# Designing a minibinder against a DUF1016 N-terminal domain

The target was a DUF1016 N-terminal domain-containing protein from Bacillota, possibly represented here by just one domain.

Target sequence: MENQLTPNNSMILEIRELLENARKNVAQQVNTQLLTTYWNIGRIIVEYEQQNQIRADYGKQTLKELSKELTREFGKGFSRSNLQNMRAFYLAYEKCQTVSGNRL

Its site was mostly helical, drawing on residues from Arg23 to Tyr38 and from Asn82 to Cys96, along with Phe74 and a loop from Lys76 to Phe78. Every structure and outcome below was computed, and none was measured.

Starting minibinder, 78 residues: QKKKKKDDDDDDDDEDLEEDVEFFRSAFEEYIERRKDDGHFTDKAYRLALKLFGNFFEDFLDEIKELRRRLRELEEDE

A model of the two together, with the target as the first chain:
Amino acid sequence: MENQLTPNNSMILEIRELLENARKNVAQQVNTQLLTTYWNIGRIIVEYEQQNQIRADYGKQTLKELSKELTREFGKGFSRSNLQNMRAFYLAYEKCQTVSGNRL
Amino acid sequence: QKKKKKDDDDDDDDEDLEEDVEFFRSAFEEYIERRKDDGHFTDKAYRLALKLFGNFFEDFLDEIKELRRRLRELEEDE
Repeated sequence: MENQLTPNNSMILEIRELLENARKNVAQQVNTQLLTTYWNIGRIIVEYEQQNQIRADYGKQTLKELSKELTREFGKGFSRSNLQNMRAFYLAYEKCQTVSGNRL
Repeated sequence: QKKKKKDDDDDDDDEDLEEDVEFFRSAFEEYIERRKDDGHFTDKAYRLALKLFGNFFEDFLDEIKELRRRLRELEEDE
């Protein structure tokens, strides 16, 4: 073995740093995509209600049908209750959009 | 008495999966807590974010475990 065996220590440290950075970057991407996606689902629900002047009774039926379709296609996570939470999240976060460009 | 070694790799895979999901869950919870402390989230937005994402990671974990069970059943049928 002509090359020094110190590559084990230095090589492991470099690989560890790469893997740790990759995990951190993936976690940040997941967090951003989850927030953005749920915010936009809430936005679409609210905008559809506003454009079509849907009454409260029809709004419940619309969310029930949306929940059924999304659950059928994408699985868990789209109960009526969760869709209402996405709607509320959009409304609660909307007033922070005018400070956009700095933070999500 | 002779014992055949049972291979419990499936249980180990589930533990690795649970650790990875917990890492992402902890990263998310830390992130939204900072957003609340910085004043970017109202208390209402913070609680809604916790509700929305509290079950996402559990549902994701359950889905992967279900797929693993189905794959094991197919292998036993072969």

Each variant was compared with its parent, the best design up to that point. The starting design could not be placed on the target with confidence.

## Phenylalanine 24 to tyrosine, leucine 52 to isoleucine

What these mutations did to predicted binding was strengthen it, and both were kept. The binder now had a defined position. Tyr24, in its first helix, lay against target Ala27, while Ile52, in its second, nestled among target Tyr38, Asn85, Met86 and Phe89. That largely hydrophobic patch plausibly suited a branched aliphatic side chain, though neither mutation was tested alone.

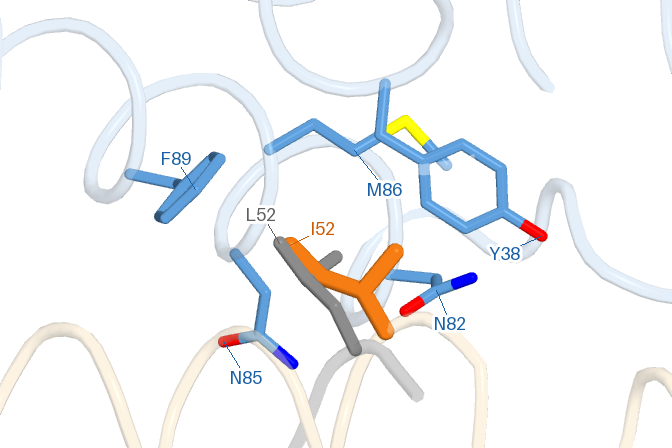
Leucine 52 to isoleucine beside target Tyr38, Asn85, Met86 and Phe89, with the old side chain gray, the new one orange and target residues blue. Here and below, any dashes link polar atoms that lie close in one sampled model; only those that persist from model to model count as bonds in the text.

## Phenylalanine 41 to leucine

The expected effect of Leu41 on affinity was detrimental, and the parent was retained. From the loop between the binder's helices, Phe41 had reached target Leu35, Phe89 and Tyr93. With leucine, the binder's position became uncertain, perhaps because this parent depended on the ring's broad contact.

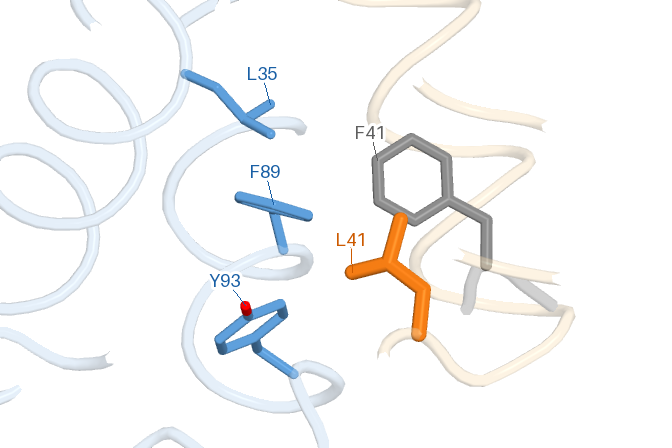
Phenylalanine 41 to leucine, with target Leu35, Phe89 and Tyr93.

## Phenylalanine 53 to asparagine

Grafting Asn53 onto the parent improved its predicted grip, making this the new parent. In the second helix, Phe53 had simply rested against target Tyr38. Asparagine kept that contact and added a hydrogen bond, which probably suited a ring carrying a polar hydroxyl.

Elsewhere, binder Phe28 gained contact with target Tyr38, binder Ala49 met target Phe89, and binder Asn55 hydrogen-bonded to target Asn82. Binder Phe56 left target Leu34.

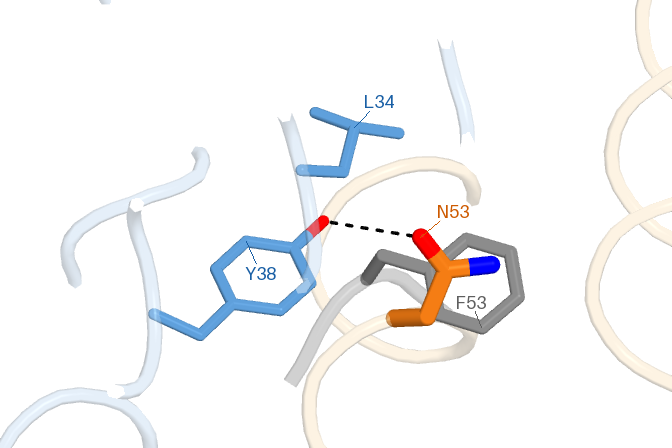
Phenylalanine 53 to asparagine, with target Leu34 and Tyr38.

## Aspartate 20 to histidine, alanine 49 to glutamate

This pair yielded a binder predicted to grip far less firmly, and it was discarded. Binder Asp20 had formed a salt bridge with target Arg23, and binder Ala49 had sat against target Phe89. No reliable complex emerged. Pressing a larger, charged side chain against a phenyl ring was a likely cost, although His20 may have contributed.

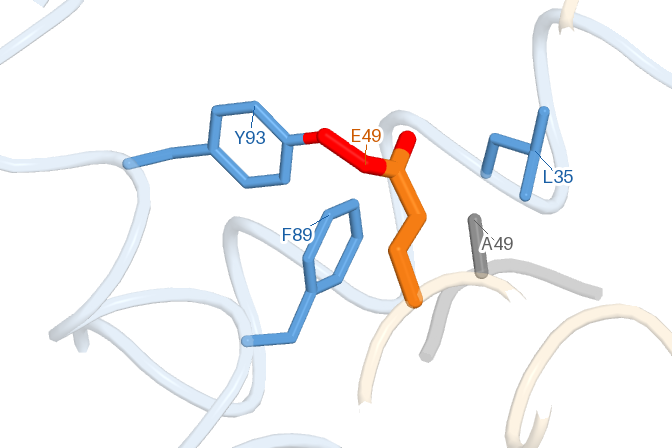
Alanine 49 to glutamate, with target Leu35, Phe89 and Tyr93.

## Asparagine 53 to lysine

The Lys53 variant seemed, in the prediction, to bind far less strongly than the parent, so asparagine stayed. The amide's hydrogen bond to target Tyr38 gave way to an unresolved interface. Since both phenylalanine and asparagine had been accommodated here, lysine's charge or long, flexible chain was the probable difficulty.

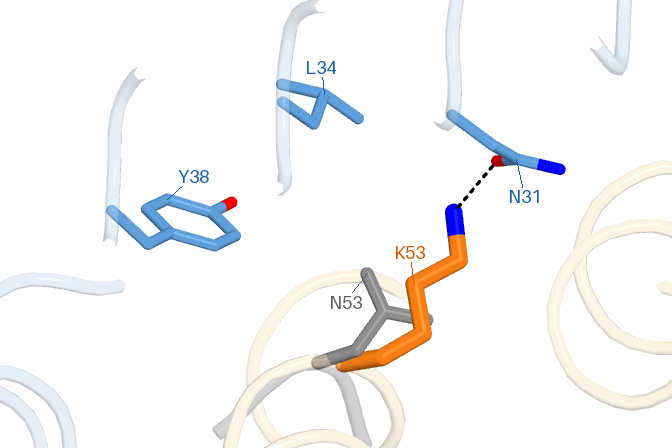
Asparagine 53 to lysine, with target Asn31, Leu34 and Tyr38.

## Phenylalanine 41 to leucine, phenylalanine 56 to valine

What these mutations did to modelled binding was strengthen it, and both went forward. Binder Leu41 kept contact with target Tyr93 but gave up target Leu35. In the second helix, Phe56 had lain against target Gly77 and Phe78, whereas valine touched Gly77 and Tyr38. Binder Phe28 also reached target Leu34, and binder Asp59 met target Gly75 and hydrogen-bonded to the backbone of target Lys76.

Leu41 alone had hurt an earlier parent. Either Val56 outweighed that cost, or the intervening Asn53 had changed what the loop needed.

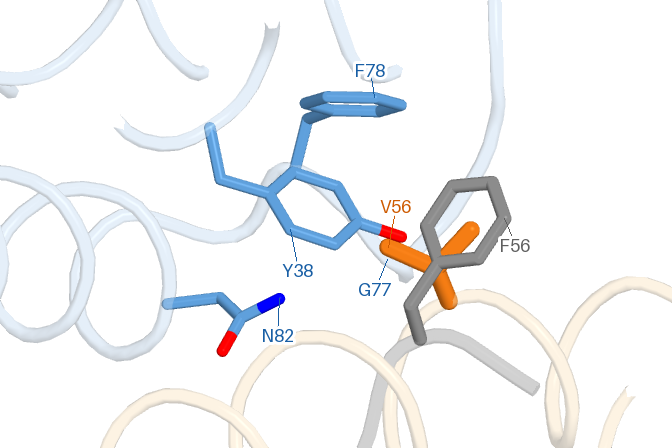
Phenylalanine 56 to valine, with target Tyr38, Gly77, Phe78 and Asn82.

## Aspartate 20 to glutamate, lysine 44 to proline, isoleucine 52 to arginine

The predicted effect on affinity was severely detrimental, and none was kept. Binder Asp20 had paired with target Arg23, and binder Lys44 had touched target Ala92. Binder Ile52 had filled the patch around target Met86, its backbone bonded to target Asn82. The variant found no dependable placement. Arginine could have buried a charge and proline could have disturbed the second helix, but their effects were not separated.

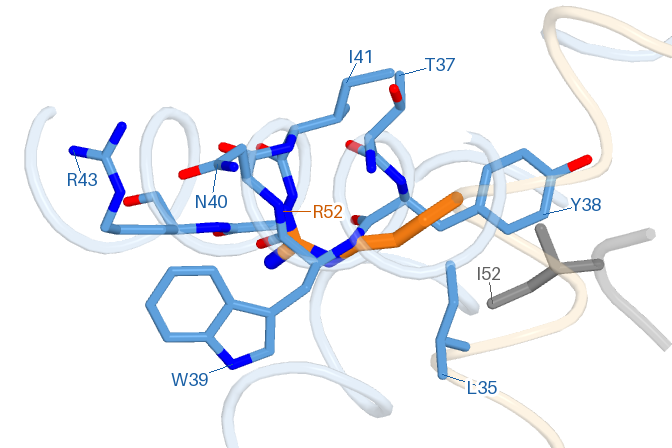
Isoleucine 52 to arginine, overlaid on the parent's pose, with target Leu35, Tyr38, Trp39 and their neighbors.

## Glutamate 19 to arginine, phenylalanine 28 to leucine

Grafting these first-helix mutations onto the parent greatly loosened its predicted grip, and they were dropped. Binder Glu19 had only grazed target Arg23, but binder Phe28 had spanned target Asn31, Leu34, Leu35 and Tyr38. The complex became uncertain. Leucine may have underfilled that broad surface, and the new arginine may have repelled target Arg23.

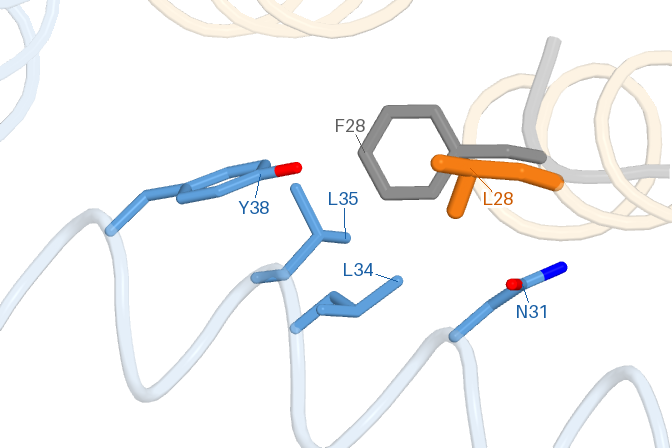
Phenylalanine 28 to leucine, with target Asn31, Leu34, Leu35 and Tyr38.

## Histidine 40 to valine

Val40 yielded a binder expected to grip about as firmly as the parent, which stayed. In the binder's loop, histidine had brushed target Tyr93, and valine brushed both Tyr93 and Arg103. Binder Ala49 lost contact with target Phe89. Position 40 appeared too peripheral to matter much.

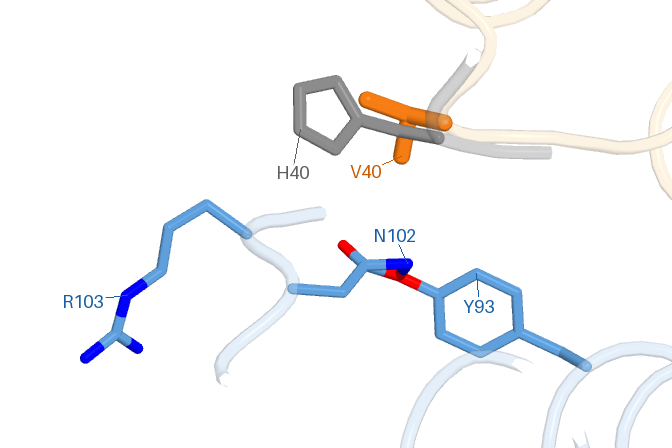
Histidine 40 to valine, with target Tyr93, Asn102 and Arg103.

## Phenylalanine 23 to leucine

The Leu23 variant appeared to bind less strongly in the model and was set aside. The ring, in the binder's first helix, had lain against target Arg23, which leucine hardly reached. Aromatic faces can interact favorably with arginine, so that loss may have mattered in this parent.

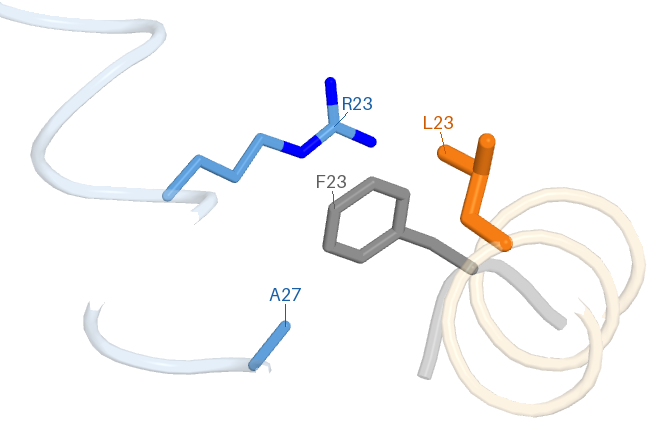
Phenylalanine 23 to leucine, with target Arg23 and Ala27.

## Aspartate 20 to leucine, arginine 35 to lysine

What these first-helix mutations did to predicted binding was strengthen it, and both were adopted. Binder Leu20 gave up the salt bridge to target Arg23 and made no lasting contact. Binder Arg35 had hydrogen-bonded to target Tyr93, whereas lysine lay against target Leu35, presumably through its methylene groups. Neither polar interaction was therefore essential, though the contacts did not clearly explain the gain.

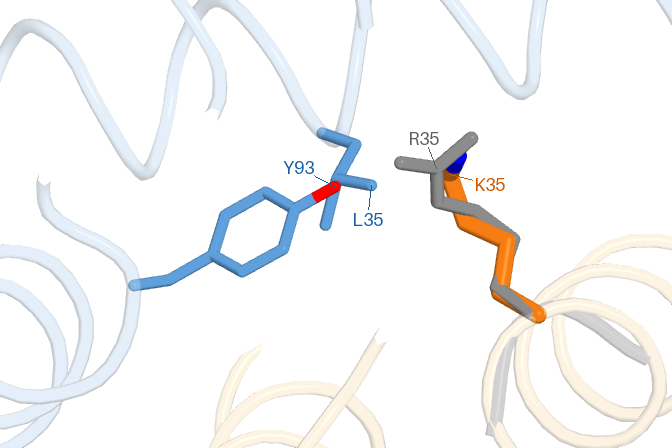
Arginine 35 to lysine, with target Leu35 and Tyr93.

## Threonine 42 to asparagine, aspartate 59 to glycine, leucine 71 to isoleucine

The expected effect on affinity was beneficial, and all three were carried forward. In the binder's loop, Thr42 had skimmed target Ala92, and asparagine now hydrogen-bonded to its backbone. In the second helix, Gly59 surrendered aspartate's bond to the backbone of target Lys76 and only grazed Lys76 and Gly77. Binder position 71 had no steady contact either way, and binder Tyr24 lost target Val26 and Val30. The new hydrogen bond was a plausible benefit, but it was never isolated.

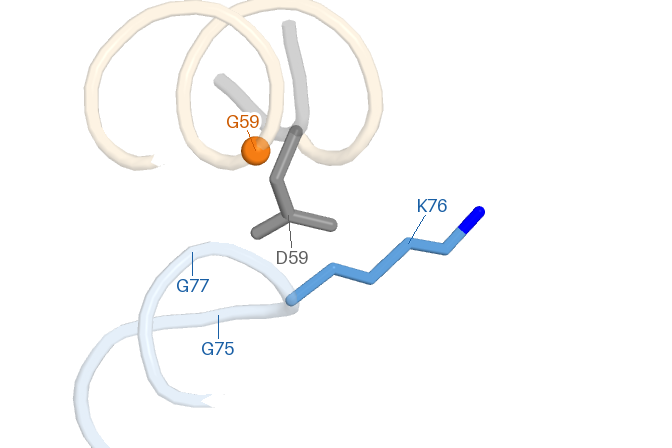
Aspartate 59 to glycine, with target Gly75, Lys76 and Gly77.

## Asparagine 42 to methionine, phenylalanine 57 to isoleucine

Grafting this pair onto the parent loosened its modelled grip, so neither was kept. Binder Met42 lost the bond to target Ala92 and had no steady partner. In the second helix, Phe57 had covered target Leu34, which isoleucine scarcely touched. Binder Phe28 also lost that leucine. Either the missing bond or the thinner hydrophobic cover could have been responsible.

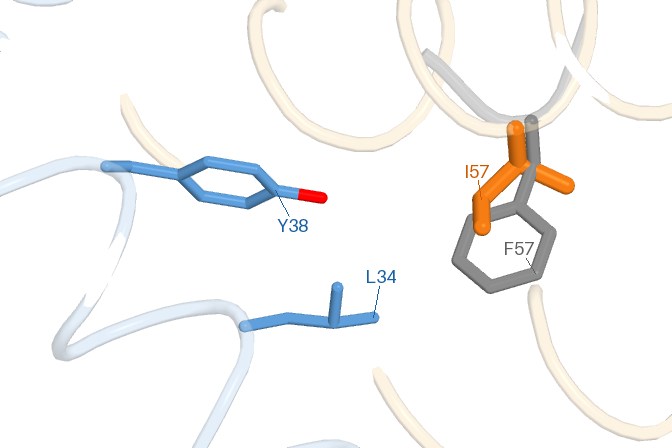
Phenylalanine 57 to isoleucine, with target Leu34 and Tyr38.

## Alanine 27 to valine, leucine 41 to tyrosine

These mutations yielded a binder predicted to grip far less firmly, and the parent stood. The backbone of binder Ala27 had hydrogen-bonded to target Asn31, whereas valine pressed against target Lys24, Ala27 and Gln28. Binder Tyr41 lost leucine's contact with target Tyr93.

Binder Phe23 and Tyr24 gained contacts, but binder Phe28 left target Leu34 and Tyr38, and binder Tyr31 left target Asn31. Valine's bulk may have displaced the first helix, though Tyr41 could have shared the blame.

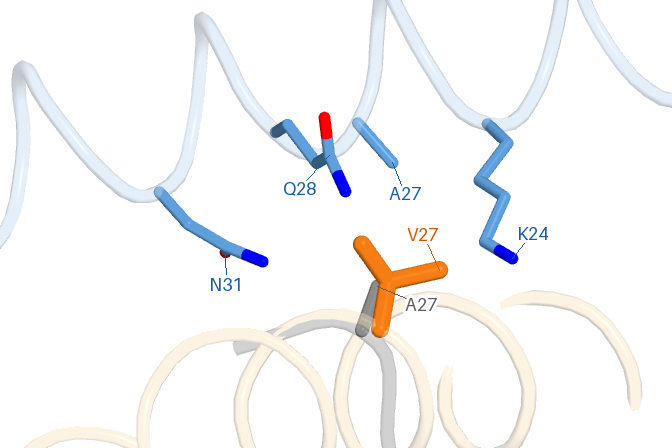
Alanine 27 to valine, with target Lys24, Ala27, Gln28 and Asn31.

## Alanine 27 to serine, valine 56 to isoleucine

This variant seemed, by prediction, to bind about as strongly as the parent, and was not adopted. Binder Ser27 kept the backbone bond to target Asn31 and added a side-chain bond. Binder Ile56 retained valine's contacts with target Tyr38, Gly77 and Phe78 and extended to Met86, while binder Phe23 reached target Ala27. The extra contacts brought no evident advantage.

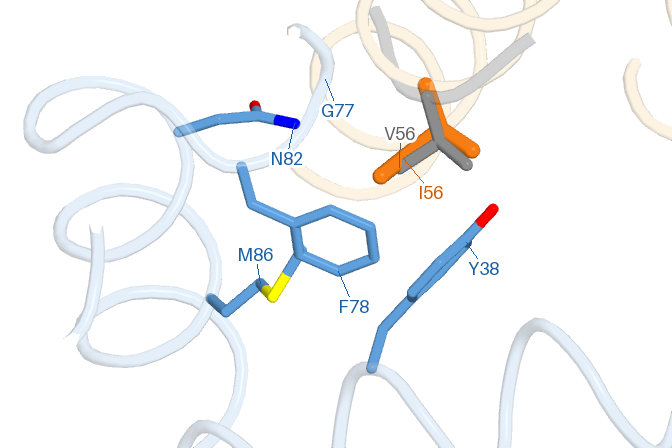
Valine 56 to isoleucine, with target Tyr38, Gly77, Phe78, Asn82 and Met86.

## Phenylalanine 28 to histidine, glycine 39 to phenylalanine, lysine 51 to leucine

What these mutations did to predicted binding was weaken it sharply, and all were discarded. Binder Phe28 had covered target Asn31, Leu34 and Tyr38. Gly39, in the binder's loop, had no steady contact, and binder Lys51 had only skimmed target Asn82 and Asn85. The variant could not be positioned reliably. Histidine may have been too polar, or the loop may have needed glycine's flexibility.

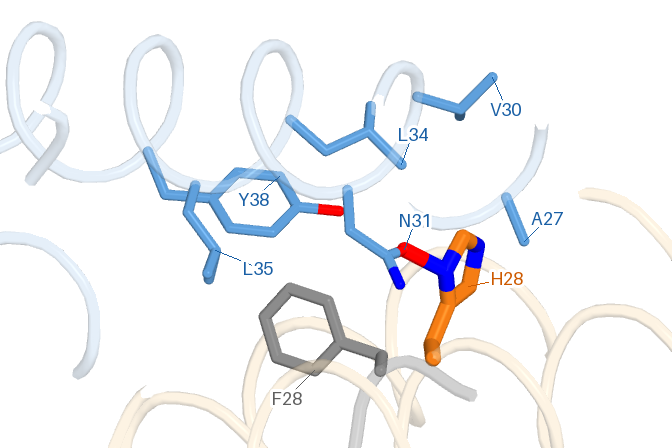
Phenylalanine 28 to histidine, with target Asn31, Leu34, Leu35, Tyr38 and nearby residues.

## Leucine 48 to phenylalanine, isoleucine 52 to tyrosine

The computed effect on affinity was strongly detrimental, and the parent remained. Binder Leu48 had fitted against target Asn85, Ala88 and Phe89, one helical turn from binder Ile52 and its patch around target Met86. With rings at both positions, no trustworthy complex formed, suggesting that this surface had little room to spare.

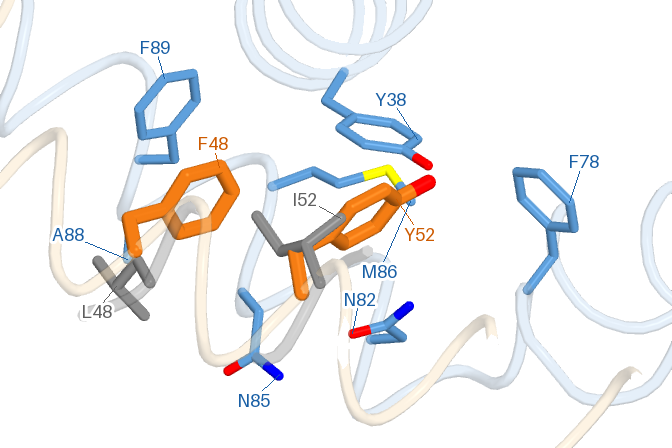
Isoleucine 52 to tyrosine and leucine 48 to phenylalanine, overlaid on the parent's pose, with target Tyr38, Asn85, Met86, Ala88 and Phe89.

## Phenylalanine 28 to alanine, tyrosine 31 to histidine, leucine 48 to phenylalanine

Grafting these mutations onto the parent greatly loosened its expected grip, and none survived. Binder Tyr31 had lain across target Asn31, Thr32 and Leu35, extending the surface covered by binder Phe28. The binding arrangement was again unresolved. Shrinking both rings probably stripped away hydrophobic contact, while Phe48 may have crowded target Ala88 and Phe89.

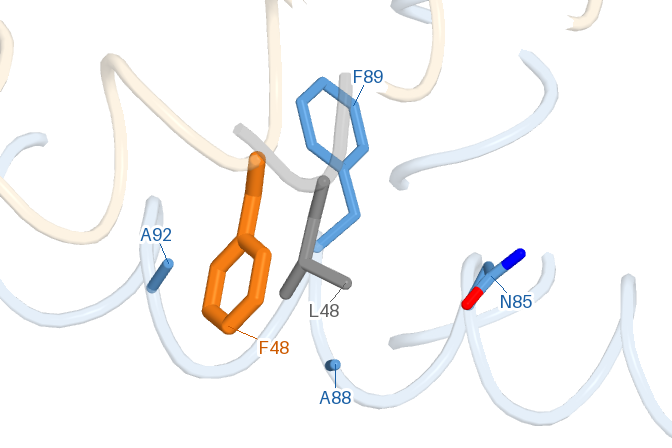
Leucine 48 to phenylalanine, with target Asn85, Ala88, Phe89 and Ala92.

## Phenylalanine 23 to lysine, lysine 44 to glutamate

This pair yielded a binder predicted to grip about as firmly as the parent, which was retained. Binder Lys23 lost the ring's contacts with target Arg23 and Lys24. Binder Glu44 touched target Ala92 just as lysine had, and binder Tyr24 shifted from target Ala27 to Val30. Given the earlier setback with Leu23, the ring's value may have depended on the parent, or Glu44 may have offset its loss.

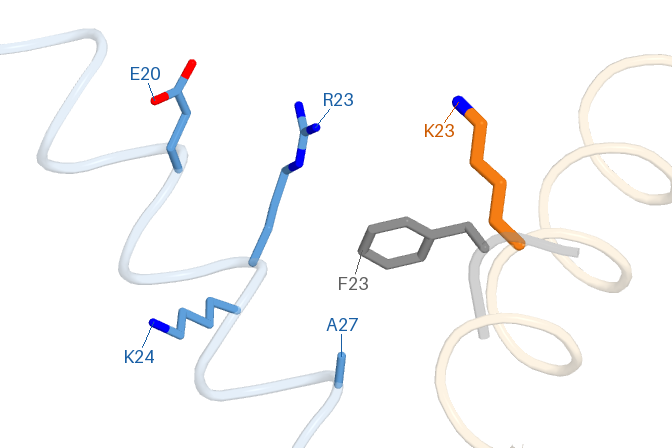
Phenylalanine 23 to lysine, with target Glu20, Arg23, Lys24 and Ala27.

## What this target wanted from a binder

The best design was the variant that introduced Asn42, Gly59 and Ile71, having inherited Leu20, Tyr24, Lys35, Leu41, Ile52, Asn53 and Val56. It was predicted to bind far better than the start, with a confidently modelled interface.

Final sequence: QKKKKKDDDDDDDDEDLEELVEFYRSAFEEYIERKKDDGHLNDKAYRLALKINGNVFEGFLDEIKELRRRIRELEEDE

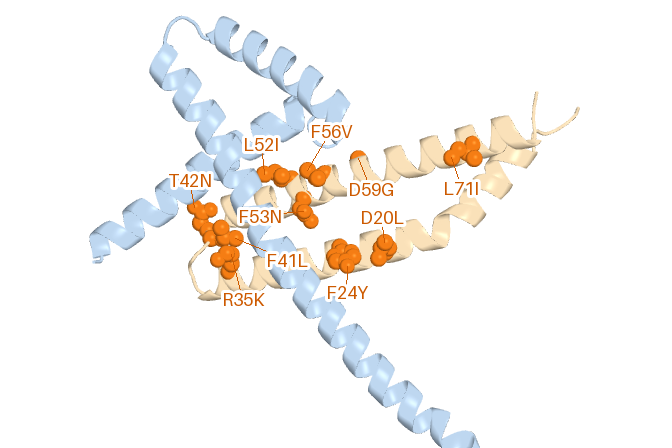
The final complex, with the target pale blue, the binder pale orange and side chains that differ from the start as orange spheres.

On the binder's first helix, the predictions favored large aromatic rings at 28 and 31, covering the target from Asn31 to Tyr38, and a small residue at 27 beside target Asn31. On the second helix, they favored aliphatic Leu48, Ala49 and Ile52 around target Phe89, valine or isoleucine at 56 near target Phe78, and Phe57 over target Leu34.

Neutral amides supplied hydrogen bonds around this core: binder Asn53 to target Tyr38, binder Asn55 to target Asn82, and binder Asn42 to the backbone of target Ala92. Binder position 40 was tolerant, while preferences at 23 and 41 appeared to depend on context.

The predictions argued against lysine at binder position 53. Less directly, because those mutations came in combinations, they disfavored charges at 49 and 52, rings at 48 and 52, valine at 27, proline at 44, and smaller replacements for Phe28.